User: Which surface of the target does this 63-residue minibinder cover?

The target is an AbiEi antitoxin C-terminal domain-containing protein from Microbacteriaceae: MPRLLPTVLGPAFLPLAELCAACRDGDLIRLDDVFILVDEPDRADLRASALRTALPDVRAAEHLVAIGWTAAWIHGALDSAPWQHEMCVRADERASVRLAPRFVQRELRLRDYDEVLIAGLRVTTPRRTLHDLTRRSAHSPGFSSAEQRLARLVTGIVSPR

The starting binder is: HRDRDRDRDRDREDEEEEREFARFMADRLGNALREFIASGGTDPELFQQLMLLYIAFLQMLAQ

Structure prediction before any mutation:
Amino acid sequence: MPRLLPTVLGPAFLPLAELCAACRDGDLIRLDDVFILVDEPDRADLRASALRTALPDVRAAEHLVAIGWTAAWIHGALDSAPWQHEMCVRADERASVRLAPRFVQRELRLRDYDEVLIAGLRVTTPRRTLHDLTRRSAHSPGFSSAEQRLARLVTGIVSPR
Amino acid sequence: HRDRDRDRDRDREDEEEEREFARFMADRLGNALREFIASGGTDPELFQQLMLLYIAFLQMLAQ
């Protein structure tokens, strides 16, 4: 049966109460601030699309790059979206974008090879994401599950399961 | 000429960053392996995965 609904469903498509009711009935799954059909595969382009719906619809938002734990989530290294999303503007672009309080905005020095485009969203690569996160945890003795998942993406090593 | 010198300096800086990344990751994974052994860890699949990652970053560093 061909699909007649958008892949990512937000309040602009149906009232929020109806989306929540469908989620309670098991027809939808919540993905960050949007909903997807229960049979839809959860992958990076869906996560990036979900994040894009929360970004302002202005030209300056084209300068935003998803980083840190948000990028890790998009790449599949986290099962759940972080409570607070991390975005940046490249230091050489110097754009000013006003974001909702759930976002933390930083300025990073990124090179073109530090970014990939996923469903129209700029995201740090798995390598750059891994580097950024492990530098934050440099004083911790462990190697987290998310860092392991990113390292497998970077090295191409397949998990035995 | 100046553009060539700038490109050579950039390539050298990028190579150093790649080596620093590989060294940093190998150090972190080495510490994680030592901690796993010291804690008496018995999960052979986790140990194997950490070891494979460690070796992969050591190989990147050797190149």

Reply: Its first helix covers the target's helical stretch from Arg127 to Arg135 and the loop carrying Phe143. Its second lies against Gln148, Ala151, Arg152 and Thr155. Throughout, residues numbered above 100 are the target's and the rest are the binder's. All structures and outcomes here are computed predictions, so real binding may differ.

User: What happens to binding with Met25→Ser and Glu35→Pro?

Reply: It likely drops sharply. Met25 rested against Leu130, Thr134 and Phe143, and Glu35 against Pro141, but this design has no reliable placement. Serine may leave a gap and proline may disrupt the helix; their effects can't be separated.

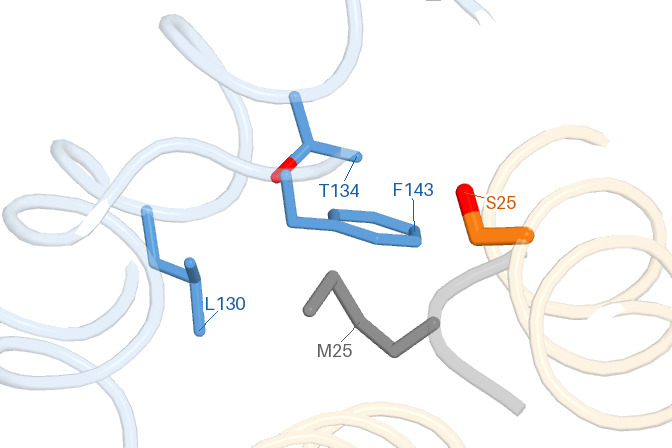
Met25→Ser is shown near Leu130, Thr134 and Phe143, with the old side chain gray, the new orange and target residues blue. The close-ups each come from a single predicted structure, whose polar contacts are dashed; the discussion ignores those that don't recur across predictions.

User: What's the likely effect of Asp14→Glu with Leu52→Glu?

Reply: Likely a gain in binding, making this the running best. The longer Glu14 settles against Tyr113, which aspartate only grazed, while Glu52 gives up most of leucine's contact with Ile157. Arg10 also gains a salt bridge to Asp112. Either substitution could be responsible.

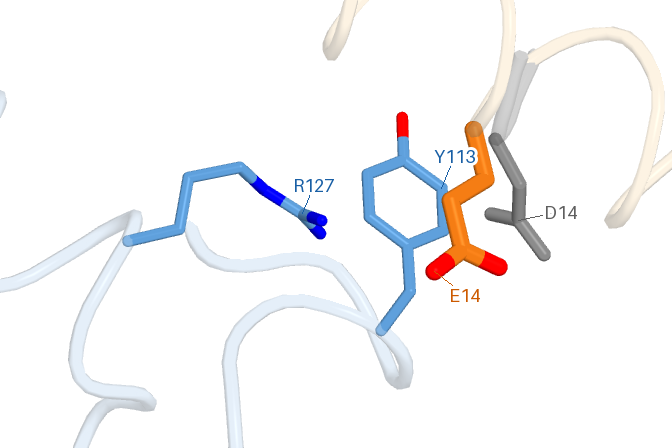
Asp14→Glu is shown near Tyr113 and Arg127.

User: Say what Glu13→Asp with Phe21→Thr does to the interaction.

Reply: Nothing notable is predicted, so the running best stands. Position 13 trades a salt bridge with Arg111 for contact with Tyr113. Thr21 loses the ring's contacts with Leu130 and Val154 but hydrogen-bonds to Arg127 and His131, which may compensate.

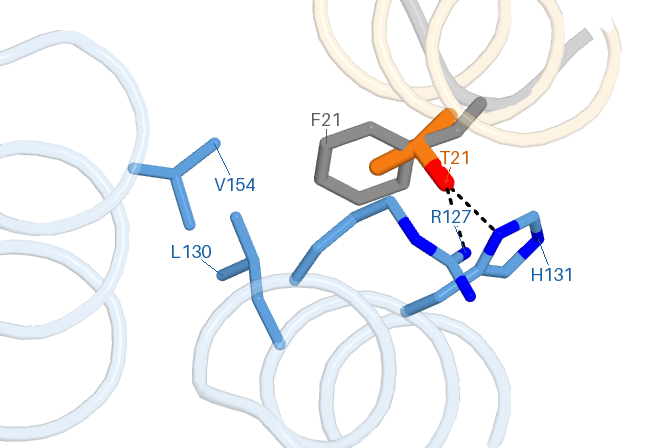
Phe21→Thr is shown among Arg127, Leu130, His131 and Val154.

User: Before I order Arg28→Ile with Leu50→Ile, does the pair hurt binding?

Reply: Yes, predicted binding suffers badly. Arg28 hydrogen-bonded to Ser137 and the Gly142 backbone, and Leu50 touched Phe143 and Gln148. No dependable bound arrangement remains. Isoleucine's side chain cannot make those bonds, and its branching may fit poorly at either site.

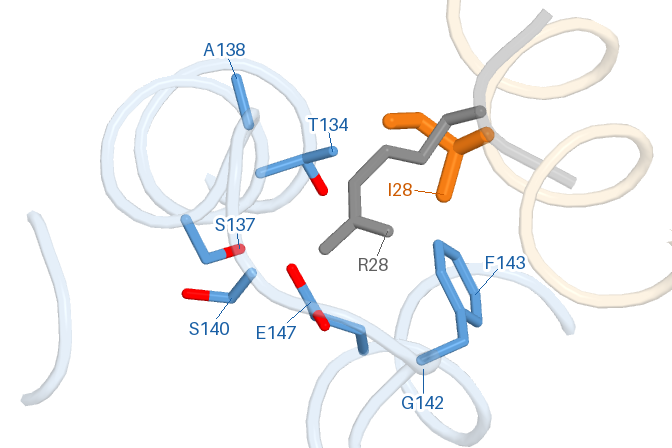
Arg28→Ile is shown near Ser137, Gly142 and Phe143.

User: What happens to binding in the Phe24→Glu design?

Reply: It likely goes up, and this becomes the running best. Phenylalanine lay against His131, Thr134 and Arg135. Glutamate hydrogen-bonds to His131 and forms a salt bridge with Arg135, suggesting that this basic patch prefers an acidic partner. Salt bridges also appear from Glu20 to Arg135 and from Arg28 to Glu147.

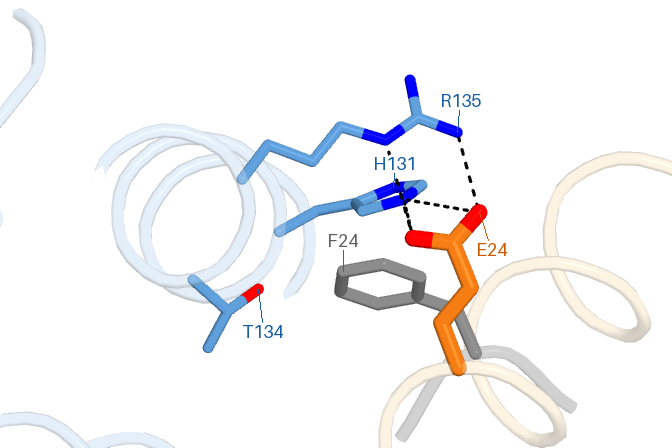
Phe24→Glu is shown beside His131, Thr134 and Arg135.

User: What's the likely effect of Leu50→Val with Ala56→Val?

Reply: Likely a large loss in binding. The shorter Val50 no longer reaches Gln148, while Val56 keeps Thr155 and adds Ile157. Arg28 also loses its hydrogen bond to Ser137, and Leu53 its contact with Gln148, so the second helix may sit less snugly.

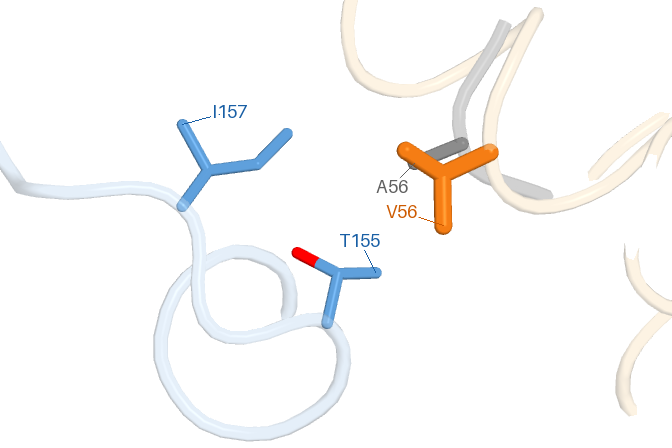
Ala56→Val is shown beside Thr155 and Ile157.

User: Say what Arg28→Asn with Leu46→Gln does to the interaction.

Reply: The interaction is expected to hold, and neither substitution is kept. Asn28 retains only the Phe143 contact, and position 46 loses a faint touch on Gln148. The contacts don't explain why losing arginine's hydrogen bonds and salt bridge costs so little.

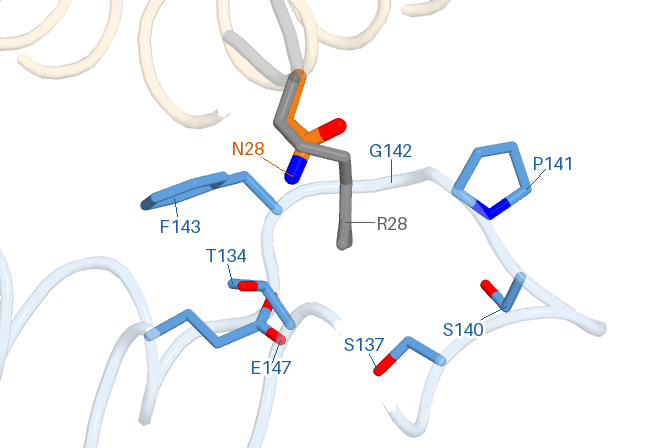
Arg28→Asn is shown near Ser137, Phe143 and Glu147.

User: Before I order Glu45→Asp with Gln49→Glu, does the pair hurt binding?

Reply: No, it's predicted to be essentially neutral, and the running best stays. Glu49 turns a glancing contact with Arg152 into a salt bridge, while position 45 stops brushing Pro160. The cost of drawing those charges out of water may offset their attraction.

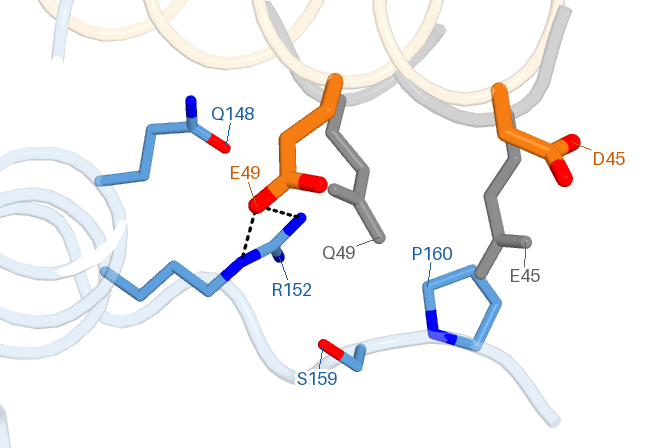
Gln49→Glu and Glu45→Asp are shown with Gln148, Arg152 and Pro160.

User: What happens to binding in the Met25→Gln design?

Reply: It likely falls steeply. Methionine nestled among Leu130, Thr134 and Phe143, and with glutamine the binder can't be placed with confidence. The two are similar in size, so the likely problem is a polar amide in a largely hydrophobic site.

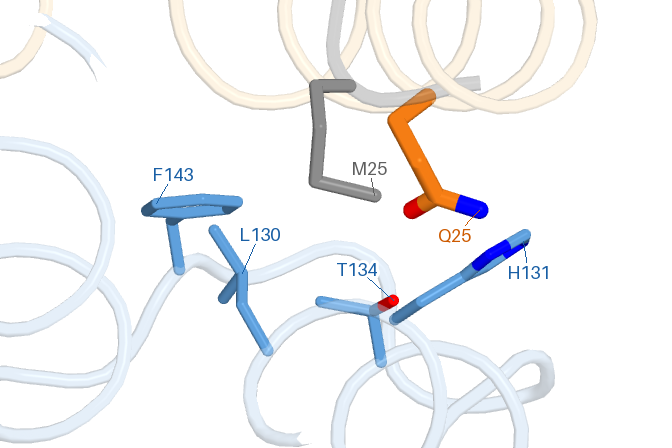
Met25→Gln is shown among Leu130, Thr134 and Phe143.

User: What's the likely effect of Leu53→Ser?

Reply: Likely a large loss in binding. Leucine spanned Gln148, Ala151 and Arg152, whereas serine scarcely reaches Ala151. A small polar group probably leaves this face of the target helix poorly covered.

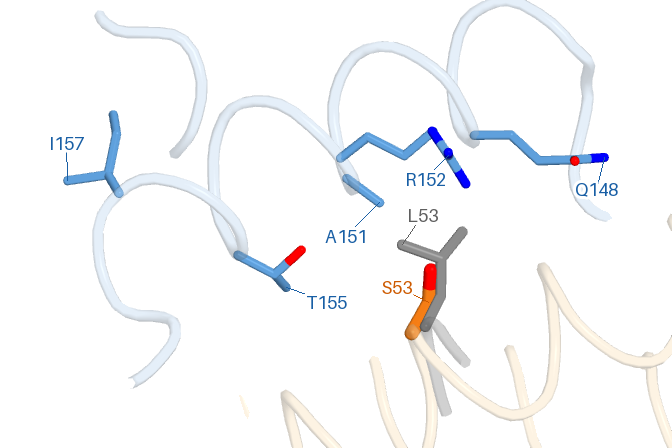
Leu53→Ser is shown against Gln148, Ala151 and Arg152.

User: Say what Glu17→Ala with Phe21→His does to the interaction.

Reply: It's predicted to loosen greatly. Glu17 leaned on Tyr113, and Phe21 on Arg127, Leu130, His131 and Val154; now no convincing complex emerges. Threonine was tolerated at position 21 earlier, so losing phenylalanine may not be the whole cause. Histidine may suit its basic neighbours poorly, or Glu17 may be missed.

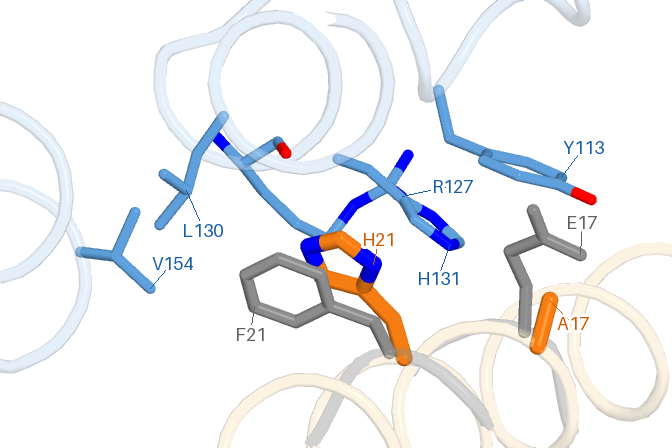
Phe21→His and Glu17→Ala are shown with Tyr113, Arg127 and His131.

User: Before I order Glu17→Asp with Glu35→Phe, does the pair hurt binding?

Reply: No, it's predicted to help, and both join the running best. Asp17 keeps the Tyr113 contact and adds a hydrogen bond to it. Phe35 meets Pro141 as glutamate did, though aromatic rings often stack well on proline. Either could supply the gain.

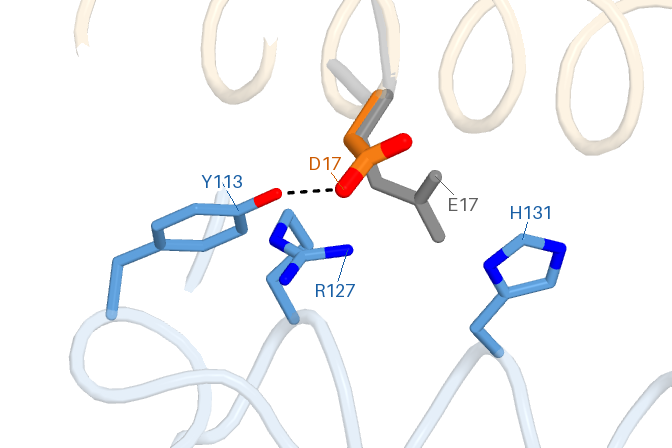
Glu17→Asp is shown near Tyr113, Arg127 and His131.

User: What happens to binding with Glu14→Asp and Phe35→Glu?

Reply: It likely goes down. Asp14 only skims Tyr113, and Asp17 stops resting on that ring, despite new bonds to Arg111 and Arg127. Glu35 still touches Pro141. Poorer coverage of the tyrosine, the proline or both could explain it.

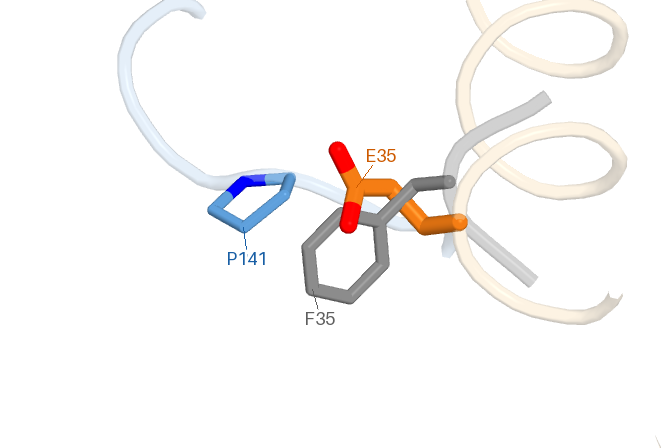
Phe35→Glu is shown beside Pro141.

User: What's the likely effect of Arg10→Asn with Leu53→Glu?

Reply: Likely a severe loss in binding, with no trustworthy placement. Arg10 had only marginal contact with Asp112 and Tyr113. A charge where leucine covered Ala151 is therefore the likelier cause, though this design doesn't isolate it.

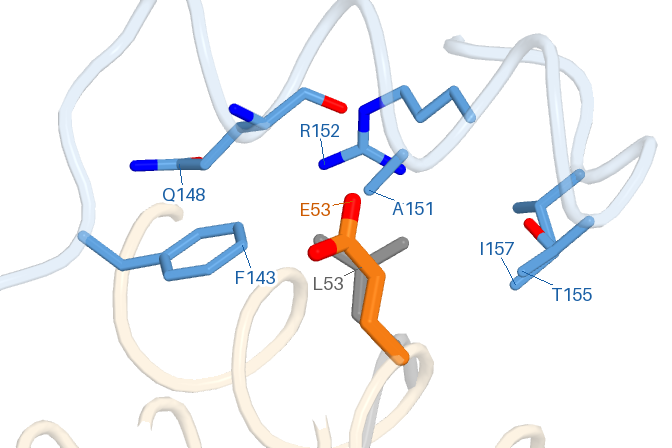
Leu53→Glu is shown near Gln148, Ala151 and Arg152.

User: Say what Arg28→Lys with Glu52→Trp does to the interaction.

Reply: The modelled interaction loosens greatly, and the binder shifts. Lysine keeps the charge but loses arginine's hydrogen bonds and Glu147 salt bridge, merely brushing Phe143. Trp52, like the glutamate before it, hardly reaches Ile157. Since the Asn28 design held without those bonds, their loss is at most a partial explanation.

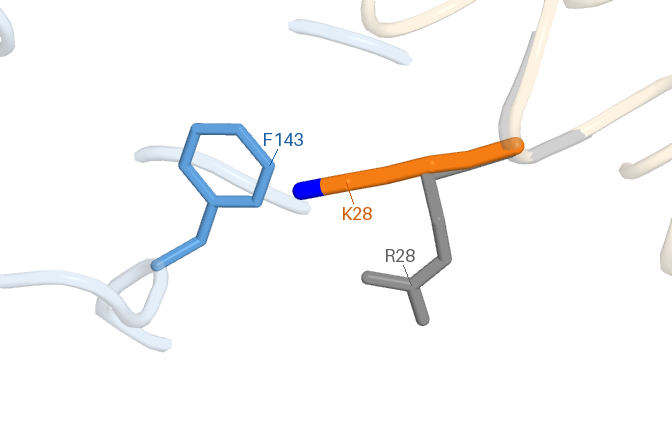
Arg28→Lys is shown beside Phe143.

User: Before I order Leu53→Asn, does it hurt binding?

Reply: Yes, predicted binding suffers, so leucine stays. Asparagine still contacts Ala151 but loses Gln148 and Arg152. Being nearer leucine's size may explain why it costs less than serine did.

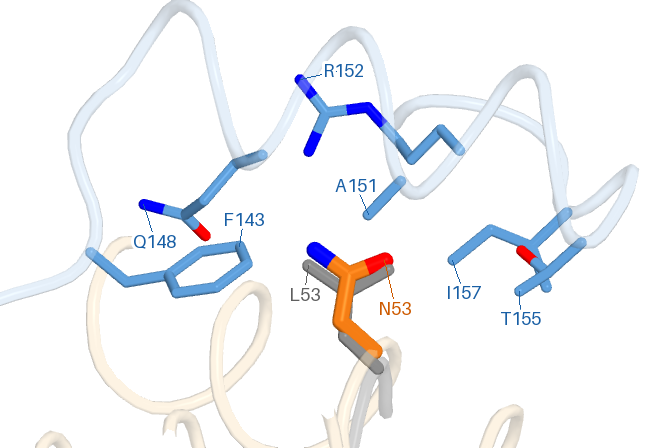
Leu53→Asn is shown against Gln148, Ala151 and Arg152.

User: Which design comes out best overall?

Reply: The one carrying Asp14→Glu, Glu17→Asp, Phe24→Glu, Glu35→Phe and Leu52→Glu. It is predicted to bind far better than the start, with a confidently modelled interface.

Its sequence is: HRDRDRDRDRDREEEEDEREFAREMADRLGNALRFFIASGGTDPELFQQLMELYIAFLQMLAQ

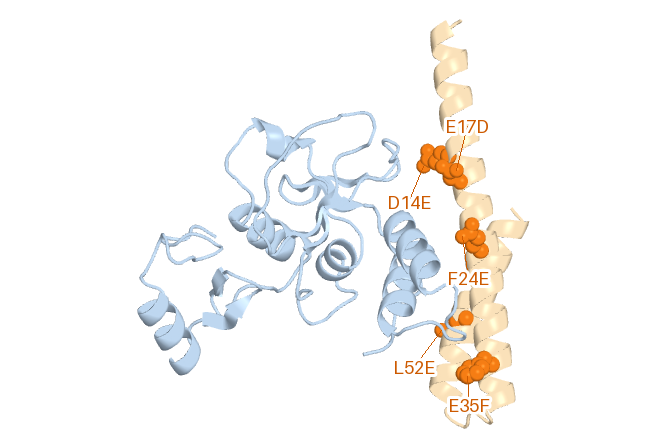
The final complex is shown with the target pale blue, the binder pale orange and the substituted side chains as orange spheres.

User: What does this target want from a binder?

Reply: The predictions favor hydrophobic anchors flanked by well-placed acids. Met25 against Leu130, Thr134 and Phe143, and Leu53 across Gln148, Ala151 and Arg152, are the clearest anchors, and polar replacements are best avoided at both. Position 24 does better with glutamate facing His131 and Arg135, although the Glu49 design suggests that an extra salt bridge need not help.

Less certainly, because the substitutions came in pairs, the predictions favor Glu14 and Asp17 around Tyr113, phenylalanine at 35 on Pro141, and keeping Leu50 and a small Ala56. Position 21 accepts phenylalanine or threonine, and position 28 arginine or asparagine. Histidine at 21, isoleucine or lysine at 28, and proline at 35 appear only in designs predicted to bind far worse.